# Designing a nanobody against ribosomal protein uS8

This site on small ribosomal subunit protein uS8 from Verminephrobacter eiseniae poses a mixed chemical problem. Acidic and basic side chains lie among hydrophobic ones, so a binder must cover nonpolar surface while leaving charged and polar groups with partners or access to water.

Target sequence: MSMSDPIADLLTRIRNAQMVAKPTVMVPSSKVKVAIAQVLKDEGYIDGFQVKTEAGKSELEIALKYYAGRPVIERIERVSRPGLRVYKGRDAIPQVMNGLGVAIVTTPKGVMTDRKARATGVGGEVLCYVA

Starting nanobody (VHH): EVQLVESGGGLVKPGGSLRLSCAASGFTFSDYAMAWFRQAPGKEREFVSAITRSGLIRYADSVKGRFTISRDNAKNSLYLQMNSLRAEDTAVYYCAASNLRGAGGSIDYWGQGTLVTVSS

All structures and substitution effects here come from computation rather than measurement. Numbering runs sequentially along each chain, without an antibody scheme, and residues belong to the binder unless marked as the target's. Each round modifies the baseline, the best design so far.

## CDR1 and CDR3 near target R70 and R75

Round 1. With D31E+G104T applied, predicted binding to the target is reduced. In CDR1, the longer E31 keeps the salt bridge to target R70. In CDR3, G104 only grazes the target, whereas T104 rests against target V96. Other contacts come and go, and none clearly explains the decline. The starting design remains the baseline.

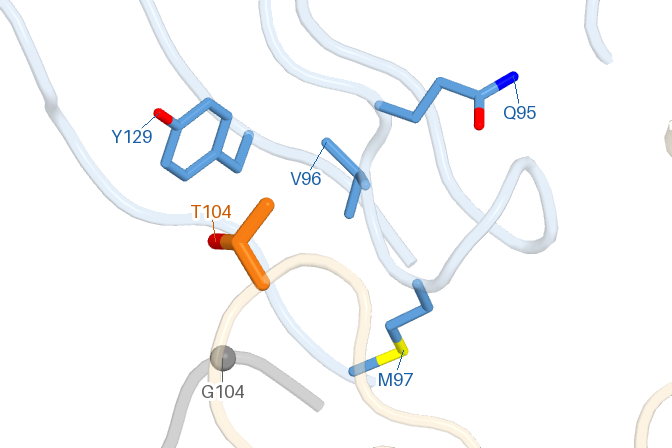
G104T is shown near target Q95, V96, M97 and Y129, with the old side chain gray, the new one orange and target residues blue. Throughout, dashed lines are the polar contacts of just the one model drawn; only those that persist from model to model count as bonds in the text.

Round 2. In the A103L variant, the modelled interaction is about as strong as before. A103 in CDR3 has no steady contact, and leucine merely brushes target R75, while I107 loses contact with target N98. The added nonpolar surface apparently finds little to cover in this pose, and the substitution is dropped.

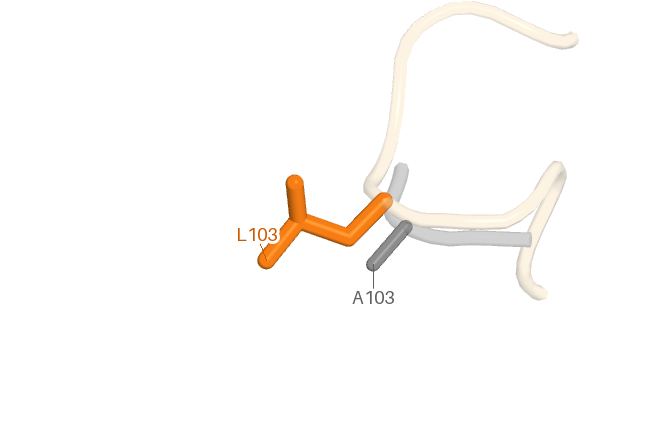
A103L is shown with no target residue near enough to draw.

## CDR2 beside target Y45

Round 3. With R58L in place, the nanobody is predicted to bind far worse. R58 hydrogen-bonds to target Y45 and lies against target Y45 and G101. With leucine, the binder can no longer be placed reliably. Leucine is shorter, uncharged and has no side-chain donor, so arginine's reach and polarity probably matter. R58 stays.

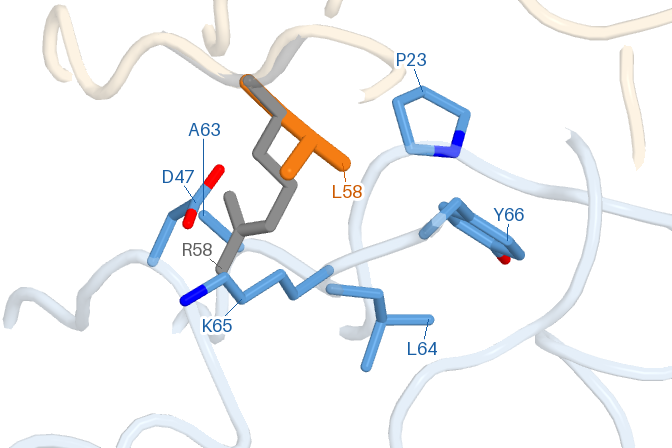
R58L is shown with the old binder overlaid on the new pose, near target P23, D47, K65 and Y66.

## The loops facing target Y67, R75 and M97

Round 4. With D31E+G55R+A103L+I107M applied, predicted binding is roughly maintained. E31 keeps the salt bridge to target R70. Positions 55 and 103 previously had no steady partners. Now R55 in CDR2 hydrogen-bonds to target Y67, and L103 lies against target R75, E77, V96 and Y129, pairing its backbone with that of target M97.

Where I107 in CDR3 leaned on target N98, M107 makes a backbone hydrogen bond to it and reaches target L100. Losses elsewhere, including the G102 backbone bond to target R75, may offset these gains. The baseline is unchanged.

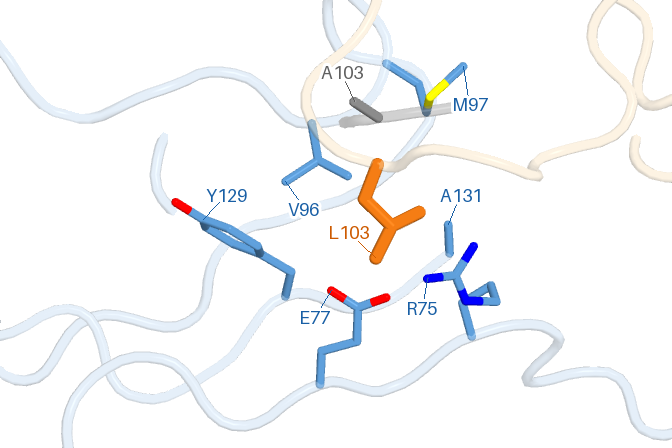
A103L is shown with the old binder overlaid on the new pose, among target R75, E77, V96, M97, Y129 and A131.

Round 5. In the G102P+G104D variant, the computed interaction is probably weakened. P102 preserves the backbone bond to target R75, and D104, like the glycine, hardly engages the target. However, binder L100 loses its own backbone bond to target R75. Replacing flexible glycines may restrict CDR3, though neither substitution is isolated. Both are discarded.

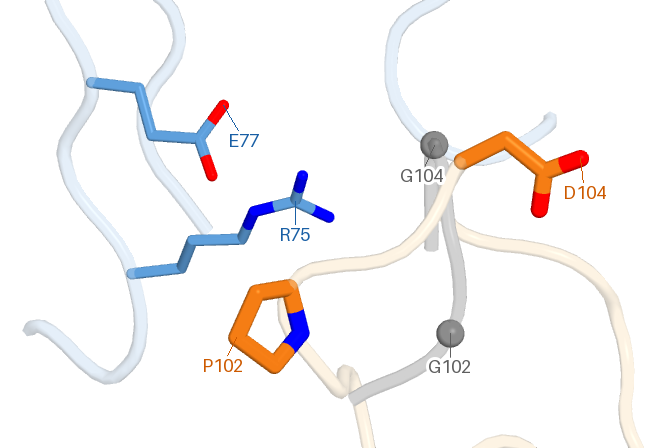
G102P+G104D is shown with the old binder overlaid on the new pose, beside target R75 and E77.

Round 6. With G55R+R101K+A103L+I107M in place, the nanobody is expected to bind better. R55 meets target Y67, which glycine did not. R101 only skimmed target R75, whereas K101 forms a backbone hydrogen bond to it as G102 loses one. L103, unlike alanine, settles against target R75, E77, V96, M97, Y129 and V130. M107 trades isoleucine's contact with target N98 for a backbone bond and covers target M97 and L100.

Elsewhere, R58 gains a salt bridge to target E43. Burying nonpolar surface plausibly helps, but round 4 made similar contacts without benefit, so no single substitution earns the credit. All four enter the baseline.

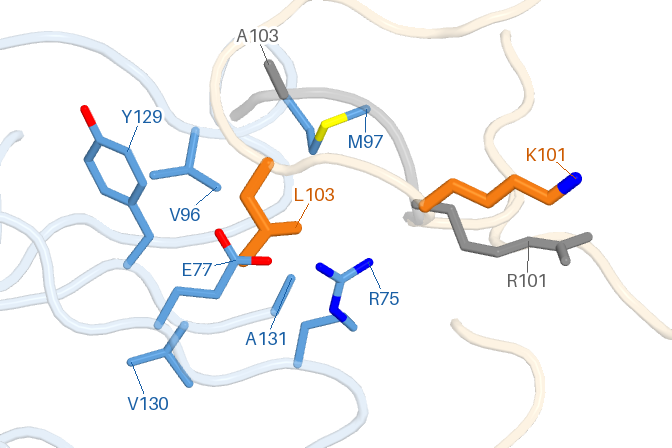
A103L+R101K is shown with the old binder overlaid on the new pose, among target R75, E77, V96, M97 and Y129.

## CDR2 and its neighbouring loops, from target E43 to V72

Round 7. With D31E+S54A applied, predicted binding is enhanced. In this baseline D31 has no steady partner, and the longer glutamate restores the salt bridge to target R70. A54 gives up serine's hydrogen bond to target E74 for nonpolar contact with target V72. Either change could be responsible, and both are carried forward. D31E may have had less to offer in rounds 1 and 4, when aspartate already made the bridge.

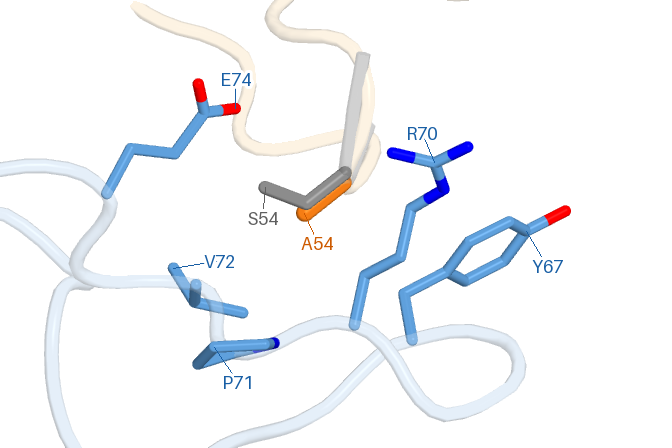
S54A is shown beside target Y67, R70, P71, V72 and E74.

Round 8. In the L56K+L103R variant, the modelled interaction is greatly weakened. K56 retains leucine's contacts with target G44, Y45 and V72 and adds a hydrogen bond to the backbone of target E43. R103 abandons the broad patch that leucine covered and only grazes target R75, to which binder L100 and K101 lose their backbone bonds. A poor fit for arginine at 103 seems the likelier cause. Both leucines stay.

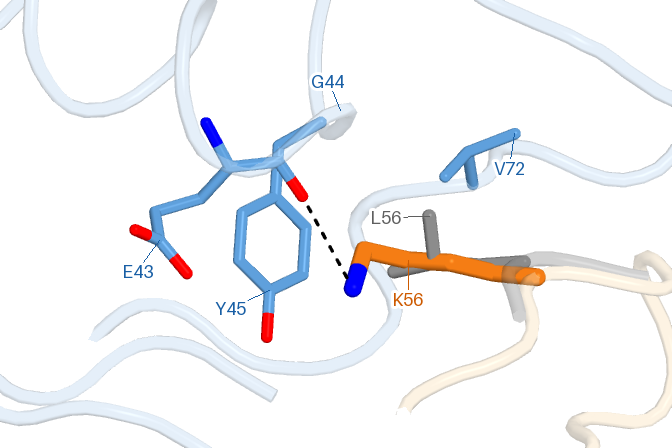
L56K is shown against target E43, G44, Y45 and V72.

Round 9. With R58V+K101Y in place, the nanobody is predicted to bind far worse. In the baseline, R58 pairs with target E43 and hydrogen-bonds to the backbone of target L100, while K101 makes its backbone bond to target R75. The variant has no dependable pose and is rejected. Valine cannot supply arginine's polar contacts, so, given round 3, suspicion falls on position 58.

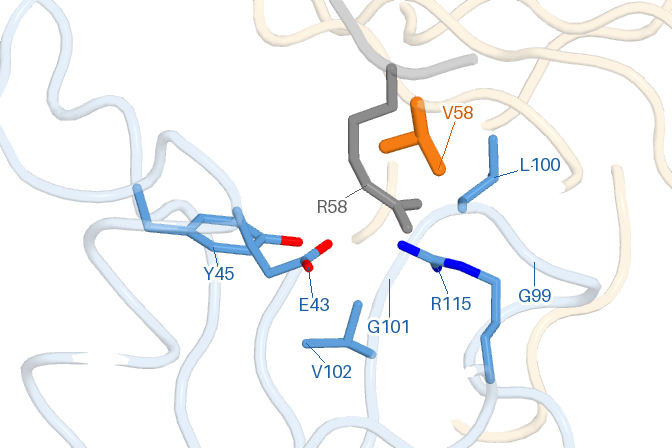
R58V is shown near target E43, Y45, L100 and R115.

Round 10. With R55F+K101Y applied, predicted binding is about the same. F55 lies against target Y67 as arginine did, suggesting that either flat group serves. Y101 loses the backbone bond to target R75, while R53 and A54 gain backbone bonds to target E74. Tolerance of K101Y here further implicates R58V in round 9. The baseline stands.

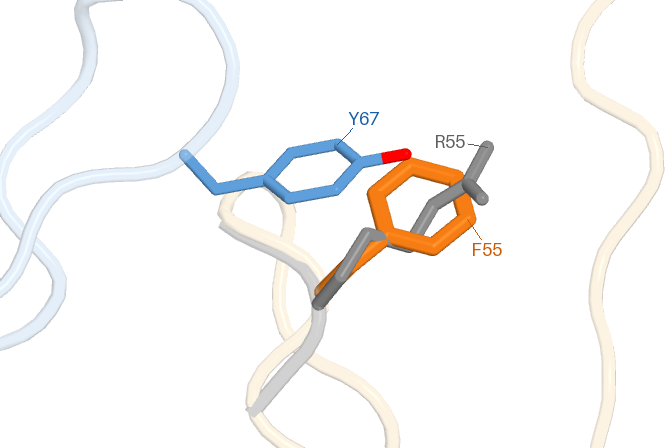
R55F is shown next to target Y67.

Round 11. In the E31Y+A54V+R58Y+K101Q variant, the computed interaction is much weaker. The original residues engage target R70, V72, E43 and R75, respectively, but the new pose is too uncertain to assign contacts. Removing salt-bridging side chains is a plausible cause, and the result fits the earlier replacements of R58 without isolating it. Nothing is kept.

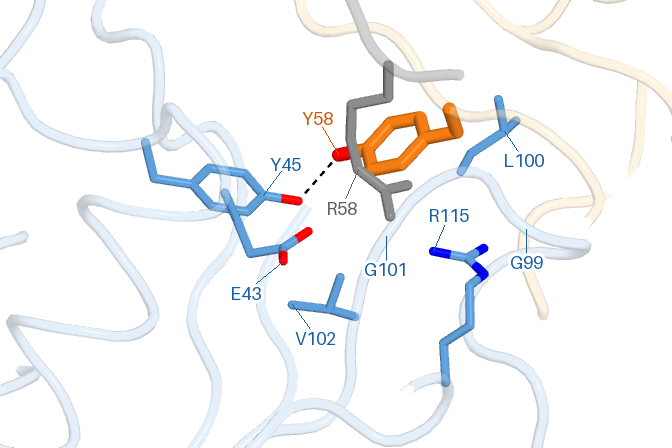
R58Y is shown near target E43, Y45, L100 and R115.

## The surface around target M97 to L100

Round 12. With G104T+S106G in place, the nanobody is expected to bind slightly better. T104 brushes target Y129, where glycine had no steady contact, and position 106 stays at the fringe of target M97 and N98. Such light contacts do not explain the gain. Both join the baseline. G104T was part of a worse design in round 1, a reminder that a combined result cannot judge each member.

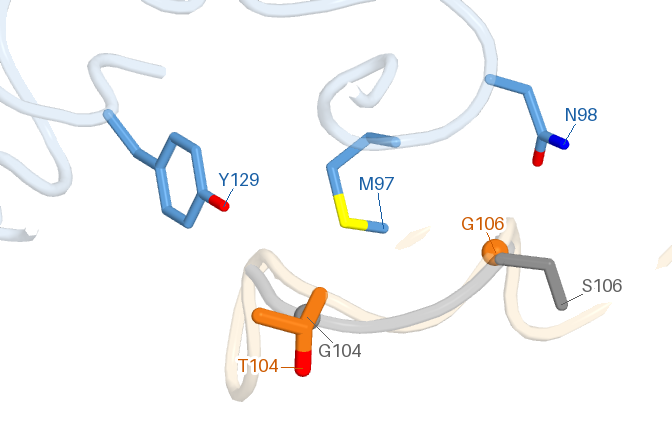
G104T+S106G is shown near target M97, N98 and Y129.

Round 13. With A33M+R58H+S98Q+L100R applied, predicted binding is sharply reduced. M33 in CDR1 reaches target M97, where alanine only grazed target L100, and position 98 in CDR3 remains peripheral. H58 hydrogen-bonds to target Y45 and the backbone of target L100 but lacks the salt bridge to target E43.

R100 loses leucine's contacts with target E74, M97 and A131, along with the backbone bond to target R75. The lost bridge and lost nonpolar contact may both contribute, and the baseline is retained.

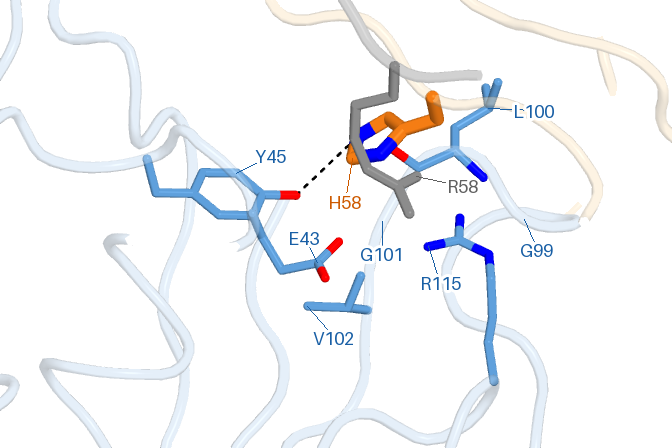
R58H is shown near target E43, Y45, G99, L100 and R115.

Round 14. In the M107S variant, the modelled interaction is greatly weakened. Methionine covers target M97 and L100 and makes a backbone bond to target N98, whereas serine scarcely reaches this loop. Binder L100 also loses target A131, and L103 loses target V96 and M97. This lone substitution suggests that a large nonpolar side chain at 107 helps seat the rest of CDR3. M107 stays.

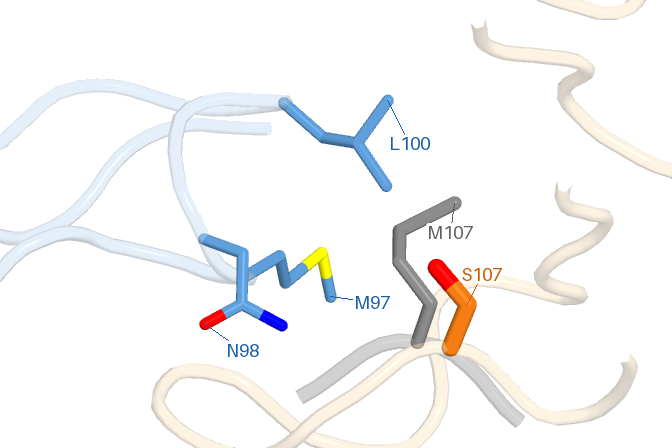
M107S is shown beside target M97, N98 and L100.

Round 15. With G102D in place, the nanobody is predicted to bind slightly better. Like glycine, D102 only skims target R75 and M97, although neighbouring L103 gains contact with target A131. Attraction to the positive target R75 or a small loop shift could help, but no salt bridge appears. The substitution is kept.

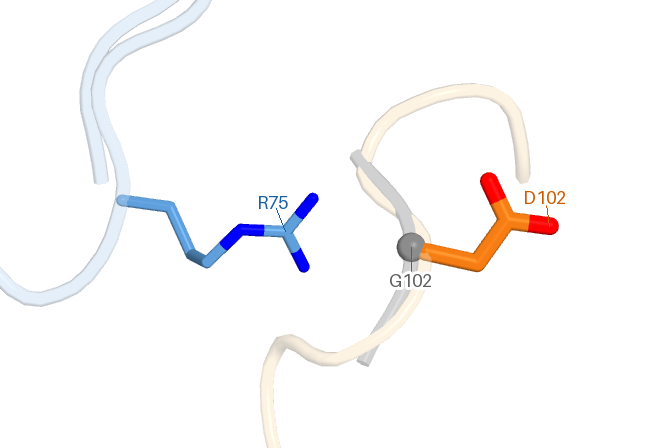
G102D is shown near target R75.

## The whole interface

The best design comes from round 15 and carries D31E+S54A+G55R+R101K+G102D+A103L+G104T+S106G+I107M. It is predicted to bind far better than the start, and its interface is modelled with confidence.

Final sequence: EVQLVESGGGLVKPGGSLRLSCAASGFTFSEYAMAWFRQAPGKEREFVSAITRARLIRYADSVKGRFTISRDNAKNSLYLQMNSLRAEDTAVYYCAASNLKDLTGGMDYWGQGTLVTVSS

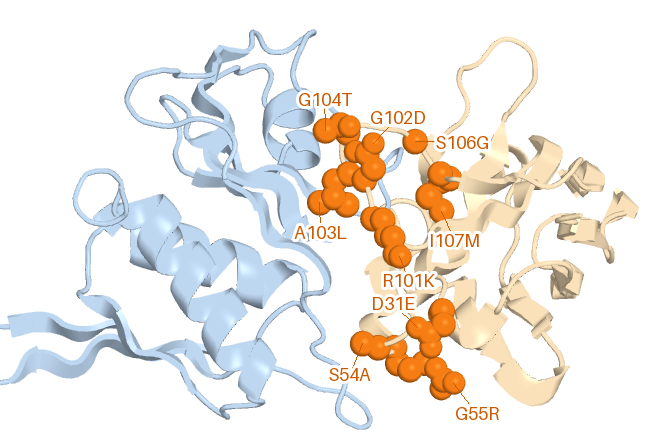
The final complex shows the target in pale blue and the binder in pale orange, with side chains that differ from the start as orange spheres.

The predictions favor arginine at 58, where it can reach target E43 and the backbone of target G99 and L100. In CDR3 they favor substantial nonpolar side chains: binder L100, L103 and M107 gather around target M97, supported by backbone bonds from positions 100 and 101 to target R75. The evidence is most direct for 58 and 107, each replaced alone at a large predicted cost.

Around this core, the favored design places E31 against target R70, R53 against target E74, and nonpolar A54 and L56 against target V72. Framework F37, F47 and W110 also meet the target, though they and R53 go untested. Positions 55 and 101 appear more tolerant. The predictions argue against replacing R58, shrinking 107 to a small polar residue or, less certainly, exchanging the leucines at 100 and 103 for arginine.